# Fitting an antibody to Elongin-B

A phenylalanine stands out from a strand of Elongin-B, beside a helix bearing leucines, a methionine and glutamates. This patch of the rodent protein is the target for a series of antibody Fv designs.

Target sequence: LQASALSVYLMIRRHKTTIFVEAQESSTVLELKLMVEGLLQRPPEQQRLYKNDQLLEDGKTLGECGFTRHTALPHAPATVGLAFGKDAAFEALCIEP

Starting design: VH: QVQLQESGPGLVKPSETLSLTCTVSGFSIDQYFWHWVRQAPGKGLEWLGVINPEGDTNYNTPFTSRLTISVDTSKNQFSLKLSSVTAADTAVYYCARIYASLFAHWGQGTLVTVSS VL: EIVLTQSPDFQSVTPKEKVTITCRASQSVYNFLHWYQQKPDQSPKLLIKHASRLVSGIPSRFSGSGSGTDFTLTINSLEAEDAATYYCQQNRKNPQTFGQGTKLEIK

In silico complex, binder last:
Amino acid sequence: LQASALSVYLMIRRHKTTIFVEAQESSTVLELKLMVEGLLQRPPEQQRLYKNDQLLEDGKTLGECGFTRHTALPHAPATVGLAFGKDAAFEALCIEP
Amino acid sequence: QVQLQESGPGLVKPSETLSLTCTVSGFSIDQYFWHWVRQAPGKGLEWLGVINPEGDTNYNTPFTSRLTISVDTSKNQFSLKLSSVTAADTAVYYCARIYASLFAHWGQGTLVTVSS
Amino acid sequence: EIVLTQSPDFQSVTPKEKVTITCRASQSVYNFLHWYQQKPDQSPKLLIKHASRLVSGIPSRFSGSGSGTDFTLTINSLEAEDAATYYCQQNRKNPQTFGQGTKLEIK
């Protein structure tokens, strides 16, 4: 039952911004949004996180979203898309190369 | 082998501008968040501010009118300017990379003394 | 601003003993609480990240626990080299803040 301390490595990307982070498979999407808030000063309710085009739900773990120690590696981190919004008026997801 | 190295004058006169540069090796500066932290002699650590890869800054409240943090990506450096200094700004100044889950890297620190 | 209050400010301890240092946050920081060691004339060194995760290369005698507002750094079987000042730090919200520090001396 003990939560796995299995690290996953992510690039959180929005427009031209890329943030490299380490989290855990057992971390929730909300916890990732809290980490983004500490870095970019936008609260979780103003954030949407995506895997590819799939909107991620706050209560799901990163592992449940398909980010695992085998797919989100330190030298090949997985991409999480980020979009900002206010009052449910969110920008479209846009990640520039 | 990430290394951060602070440089700049060790003595600054009151009312003048304290200016420091942090040279980064081992990582490209344009992918991370870079911080300045200081420590007055015998005192604790005080966070000054941060700059992100796009040049956006966030400063600790007491410093918002006096502090400028900037980046020079061509030299892989970031800088601190603190205007209108007083003796209270005497401290060891550290540059650092501190972010959510990856290595915390600190420079060795440089003492800046504010004195006539 | 989130204030971090450490206890104790100072402790003189005998080698091989267990040492406990606490950090209390003025509001929840979830697990965005980190512990640093600073020896005289040196820069701070990260020991524990996210409340309880030991940084690679740090001796296993160091451990951290807690979440929300109450956090603990524990040193099991203190060694002479552990004499230092210890700080907690939060990055849940800017401005980032440090605790006031806990100085450990070896008796």

All structures and binding effects here are computed predictions, not measurements. Binder residues are marked HC (heavy chain) or LC (light chain), and unmarked residues belong to the target. Numbering is sequential along each chain.

## HC F33→Y and HC L102→Q

How do HC F33→Y and HC L102→Q change affinity? They are predicted to lower it, so the starting design remains the running best.

HC F33, in CDR-H1, rests against I19, L39 and L40, while HC L102, in CDR-H3, meets Y9, F20 and E22. The new design cannot be placed reliably. Adding polar groups to these largely hydrophobic contacts may be costly, but neither replacement can be singled out.

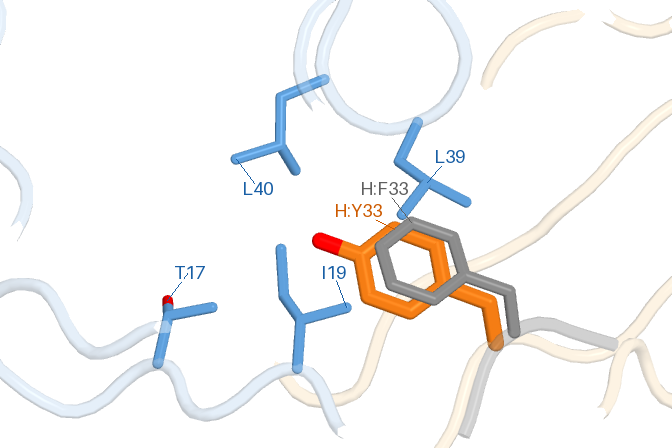
HC F33→Y is overlaid on the earlier pose, with the old side chain gray, the new one orange, and target T17, I19, L39 and L40 blue. Each close-up shows one of several predicted models, with close polar atoms joined by dashes; the text follows the consensus of the predictions, so the two can differ.

## HC Y99→R and LC F32→N

If you tried HC Y99→R with LC F32→N, what would you anticipate? Predicted binding declines, and both are dropped.

HC Y99 in CDR-H3 grazes F20, and LC F32 in CDR-L1 covers L34 and M35 on the helix. No dependable pose emerges afterward. Trading two rings for charged or polar groups plausibly suits these nonpolar partners poorly.

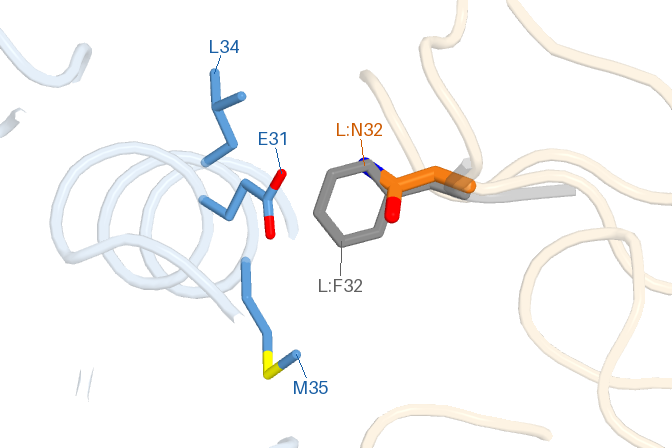
LC F32→N is overlaid on the earlier pose beside target E31, L34 and M35.

## LC Y30→V

If we swap in LC Y30→V, does the binder hold on any differently? Yes, its modelled hold weakens, so tyrosine stays.

This CDR-L1 ring lies against L34. Valine is hydrophobic too, but may be too short to reach, although its pose is too uncertain to confirm that.

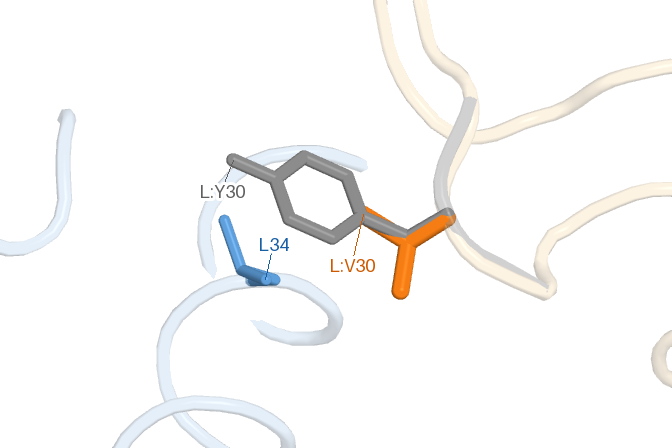
LC Y30→V is overlaid on the earlier pose beside target L34.

## HC L102→V

What happens to affinity when HC L102→V is introduced? It is predicted to hold steady, and the running best keeps leucine.

Leucine's contacts with Y9, F20 and E22 give way to a valine with no consistent partner. That packing apparently contributes little.

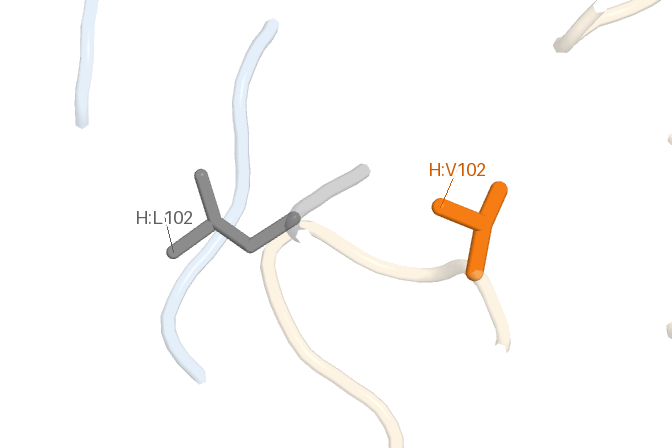
HC L102→V is shown with the old binder overlaid on the new pose and no target residue close enough to draw.

## LC R92→L

Is the LC R92→L design a stronger binder? No, it is computed to be weaker and is set aside.

LC R92 in CDR-L3 forms a salt bridge with E37 on the helix. The leucine design has no trustworthy pose, and losing the charge pair is the likely reason.

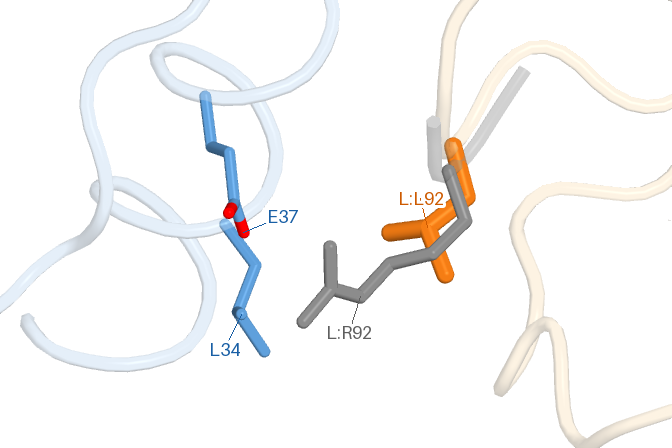
LC R92→L is shown with target L34 and E37.

## HC N52→Q

With HC N52→Q, is binding tightened or loosened? Tightened, according to the prediction, and this design becomes the running best.

Asparagine at this CDR-H2 position makes no lasting contact, whereas glutamine brushes L39 and L40. One extra methylene may bring the helix end within reach, though such light contact is only a partial explanation.

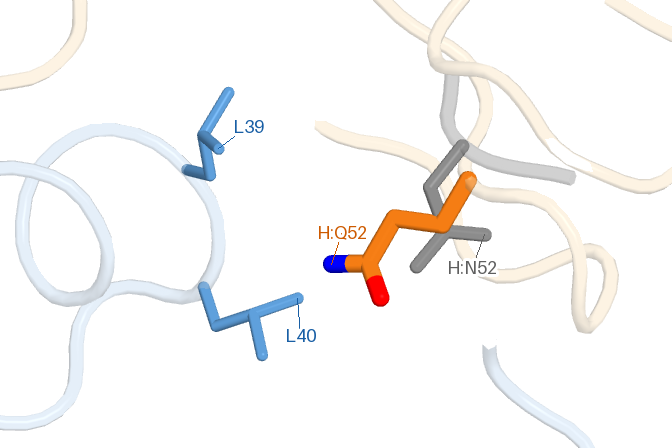
HC N52→Q is shown with target L39 and L40.

## HC Q52→M and LC N94→Y

How do HC Q52→M and LC N94→Y change affinity? They are expected to leave it about the same, and neither is kept.

HC M52 still skims L39 but no longer L40. In CDR-L3, LC Y94 retains asparagine's contact with Q41, leans on L39 and hydrogen-bonds to its backbone. Meanwhile, HC Y99 loses its packing against F20. Gains and losses may cancel.

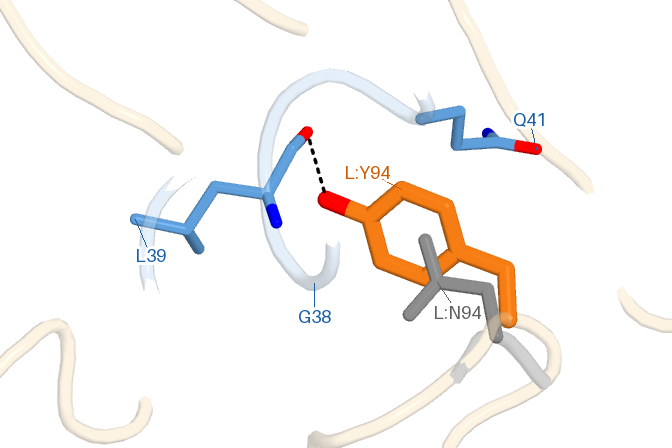
LC N94→Y is shown with target G38, L39 and Q41.

## LC H50→V and LC K93→T

What would you anticipate from LC H50→V together with LC K93→T? A large decline in predicted binding, so the running best stands.

LC H50 in CDR-L2 only grazes M35, as LC K93 in CDR-L3 does E37. The altered binder finds no convincing placement. These faint contacts explain neither the size of the loss nor which replacement causes it.

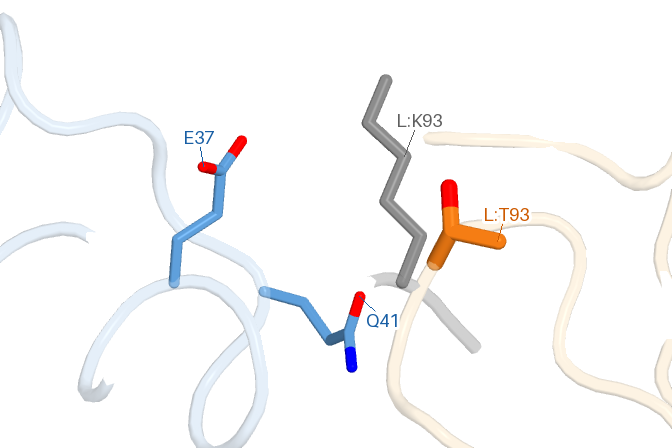
LC K93→T is shown with target E37 and Q41.

## HC L102→Y

If we swap in HC L102→Y, does the binder's hold change? Not really: modelled binding is much as before, and leucine stays.

In the running best, HC L102 has no stable contact, and tyrosine only just reaches E22. Nearby, HC A100 shifts its packing from E22 to M35, which looks like an even trade.

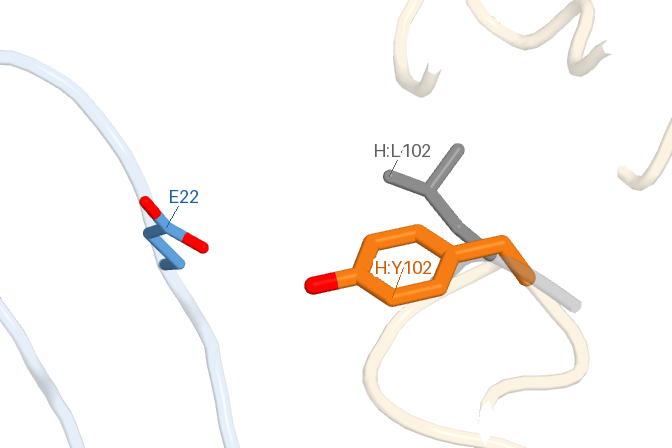
HC L102→Y is shown with target E22.

## LC K93→T

What happens to affinity when LC K93→T is introduced alone? Predicted affinity falls sharply, so lysine is retained.

The design again lacks a reliable pose, showing that this replacement does harm without LC H50→V. Lysine's positive charge may complement E37 despite their slight contact, or branched threonine may distort the loop. The contacts do not settle which.

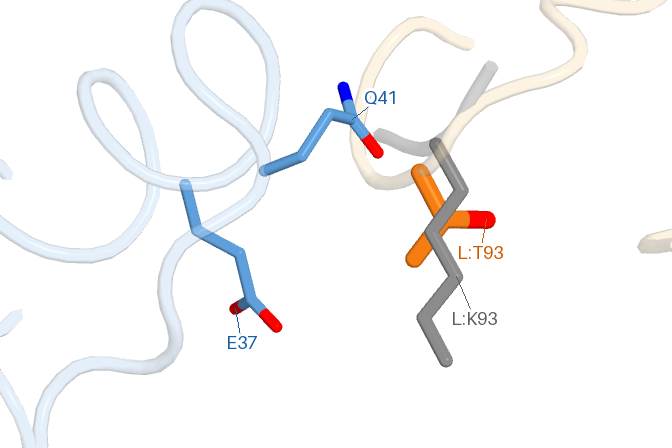
LC K93→T appears beside target E37 and Q41.

## LC N94→Q

Is the LC N94→Q design a stronger binder? Yes, it is predicted to be stronger and becomes the running best.

Glutamine keeps the contact with Q41 and adds a hydrogen bond to the G38 backbone. HC N58 also gains a hydrogen bond to Q41, while HC Y99 loses its packing on F20. The longer amide seems to fit the helix end well. Tyrosine also reaches the backbone here, but its accompanying replacement clouds any comparison.

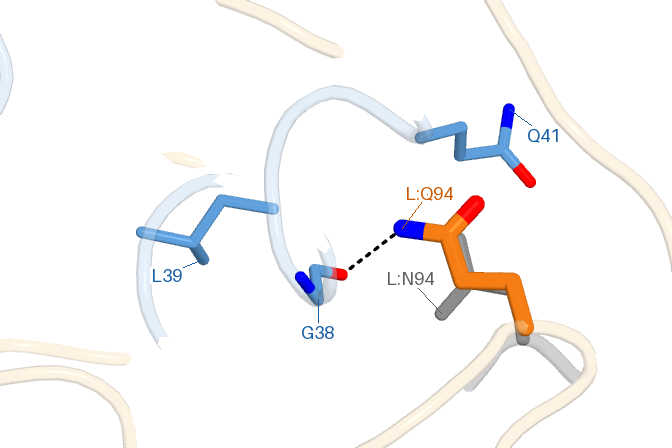
LC N94→Q is shown with target G38, L39 and Q41.

## HC L102→Y alongside LC Q94

With HC L102→Y in this running best, is binding tightened or loosened? Seemingly neither, as computed, and the replacement is not kept.

Neither side chain engages the target consistently. HC Y99 regains F20 and HC A100 picks up M35, yet this added packing brings no clear benefit.

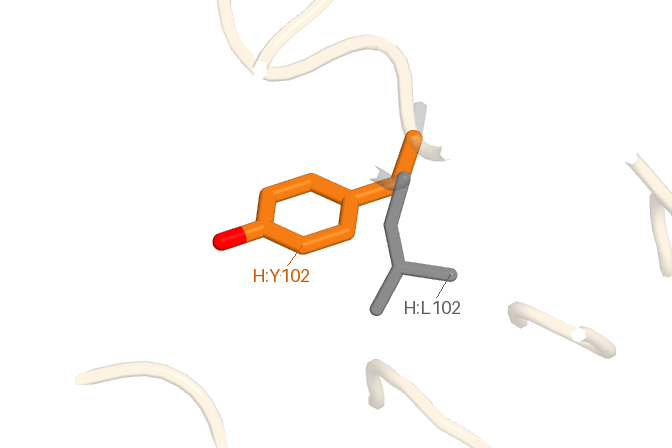
HC L102→Y is shown with no target residue near enough to draw.

## LC F32→P

How does LC F32→P change affinity? It is predicted to lower it greatly, so phenylalanine stays.

The ring covering L34 and M35 is gone, and the binder's position becomes uncertain. Proline also restricts the backbone and may reshape CDR-L1. Along with the earlier design carrying asparagine here, this suggests that the helix favors a broad hydrophobic partner.

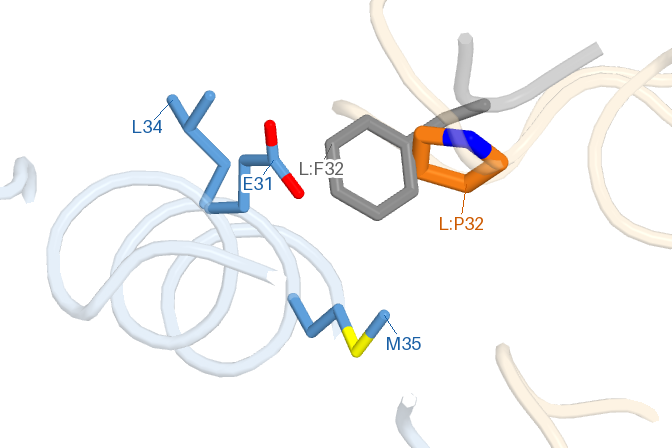
LC F32→P is shown with target E31, L34 and M35.

## HC A100→S and HC L102→Y

If you tried HC A100→S with HC L102→Y, what would you anticipate? A large improvement in predicted binding, and both enter the running best.

Beforehand, HC A100 rests on E22 and HC L102 has no regular partner. HC S100 forms a backbone-to-backbone hydrogen bond with F20, bonds to the backbone of E22 and packs against M35. HC Y102 hydrogen-bonds to E22, and HC Y99 settles against F20.

CDR-H3 appears to fasten along the target strand, plausibly helped by serine's small size and hydroxyl. Since tyrosine alone changes little, serine seems necessary for the gain, but whether it suffices is untested.

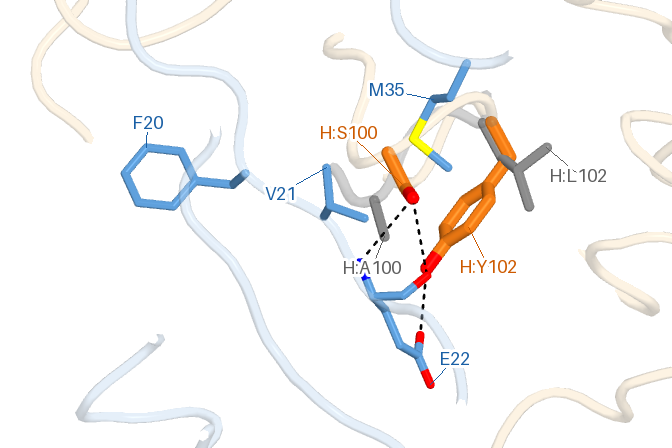
HC A100→S and HC L102→Y are shown with target F20, V21, E22 and M35.

## LC Q94→N

If we swap in LC Q94→N, does the binder hold on any differently? Yes, its predicted grip loosens, and glutamine is retained.

Asparagine still meets Q41 but loses the hydrogen bond to the G38 backbone. Both side chains carry an amide, so the reversal points to reach as the useful property.

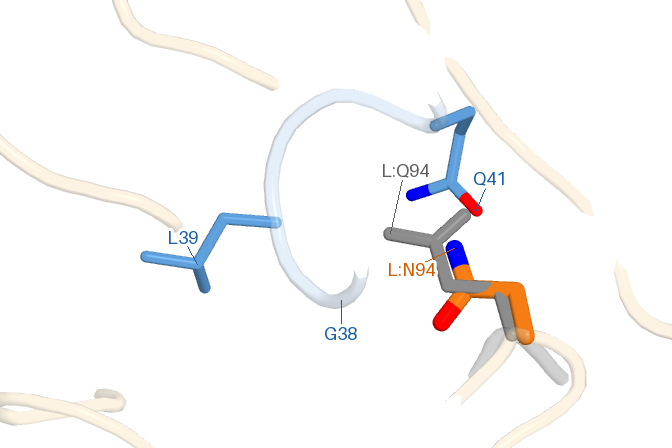
LC Q94→N is shown with target G38, L39 and Q41.

## LC N91→S and LC Q96→F

What happens to affinity when LC N91→S and LC Q96→F enter CDR-L3? Computed affinity rises, and both are carried forward.

LC N91 brushes G38 and L39, whereas serine brushes only G38. LC Q96 has no persistent contact, but phenylalanine lies against G38, where the lack of a side chain leaves room for a flat ring. LC Q94 gains a hydrogen bond to the L39 backbone.

These gains seem to outweigh losing the HC S100 contact with M35 and the LC R53 salt bridge to E22. Serine may make space for the ring, but neither replacement is tested alone.

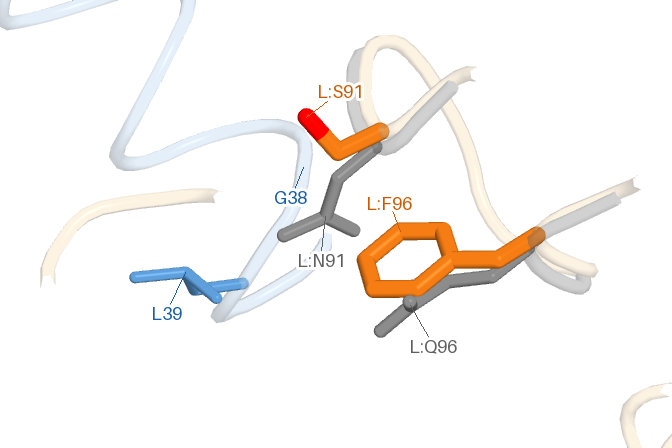
LC N91→S and LC Q96→F are shown with target G38 and L39.

## HC I98→Q and LC N31→L

Is the design with HC I98→Q and LC N31→L a stronger binder? No, it is predicted to bind about as well, and neither is adopted.

HC Q98 in CDR-H3 contacts L39, as isoleucine does. In CDR-L1, LC L31 reduces asparagine's hydrogen bond with E31 to a glancing touch. Elsewhere, HC Y99 gains V21, HC F33 loses L39, and HC E54 loses its bond to the K16 backbone. The interface seems to absorb these shifts.

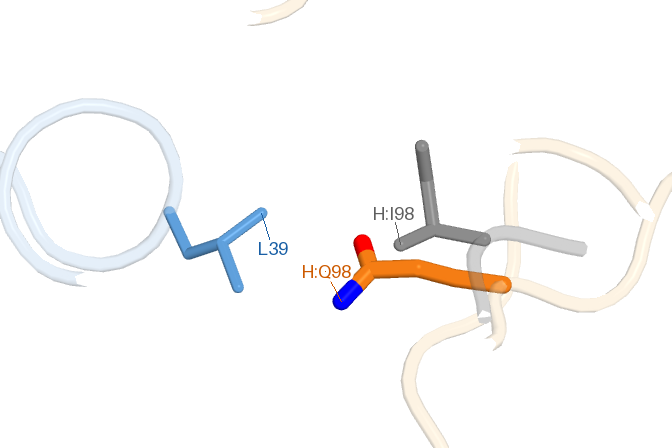
HC I98→Q is shown with target L39.

## The overall best design

The best design carries HC N52→Q, HC A100→S, HC L102→Y, LC N91→S, LC N94→Q and LC Q96→F. It is predicted to bind far better than the start, and its interface is modelled with confidence.

Final sequence: VH: QVQLQESGPGLVKPSETLSLTCTVSGFSIDQYFWHWVRQAPGKGLEWLGVIQPEGDTNYNTPFTSRLTISVDTSKNQFSLKLSSVTAADTAVYYCARIYSSYFAHWGQGTLVTVSS VL: EIVLTQSPDFQSVTPKEKVTITCRASQSVYNFLHWYQQKPDQSPKLLIKHASRLVSGIPSRFSGSGSGTDFTLTINSLEAEDAATYYCQQSRKQPFTFGQGTKLEIK

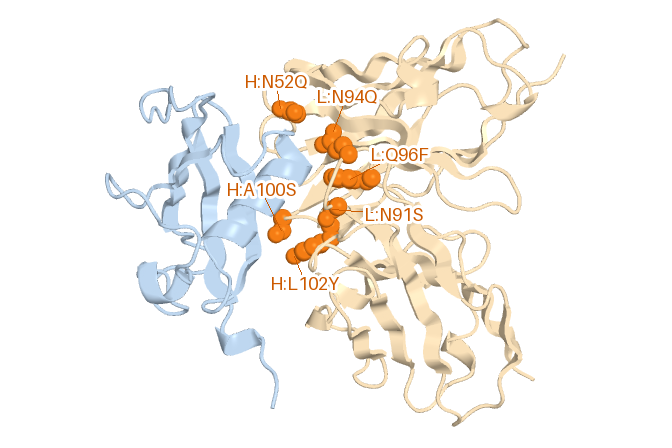
The whole final complex shows the target in pale blue and the binder in pale orange, with side chains that differ from the start as orange spheres.

## What Elongin-B wants from a binder

Along the helix, the predictions favor aromatic rings at LC Y30 and LC F32 over the L34 and M35 patch, and positive side chains at LC R92 and LC K93 near E37. At the helix end, they favor the long amide of LC Q94 for backbone hydrogen bonds, glutamine over asparagine at HC 52, and the LC F96 ring on G38 paired with small LC S91.

Along the strand, they favor HC S100 together with HC Y102, supplying hydrogen bonds to F20 and E22. Hydrophobic HC F33 spans strand and helix by touching I19, L39 and L40, although it is never varied alone.

The predictions argue most strongly against threonine at LC 93 and proline at LC 32. They also disfavor shrinking LC Y30, removing the charge of LC R92, shortening LC Q94, and the paired replacements that put polar groups against the hydrophobic patch.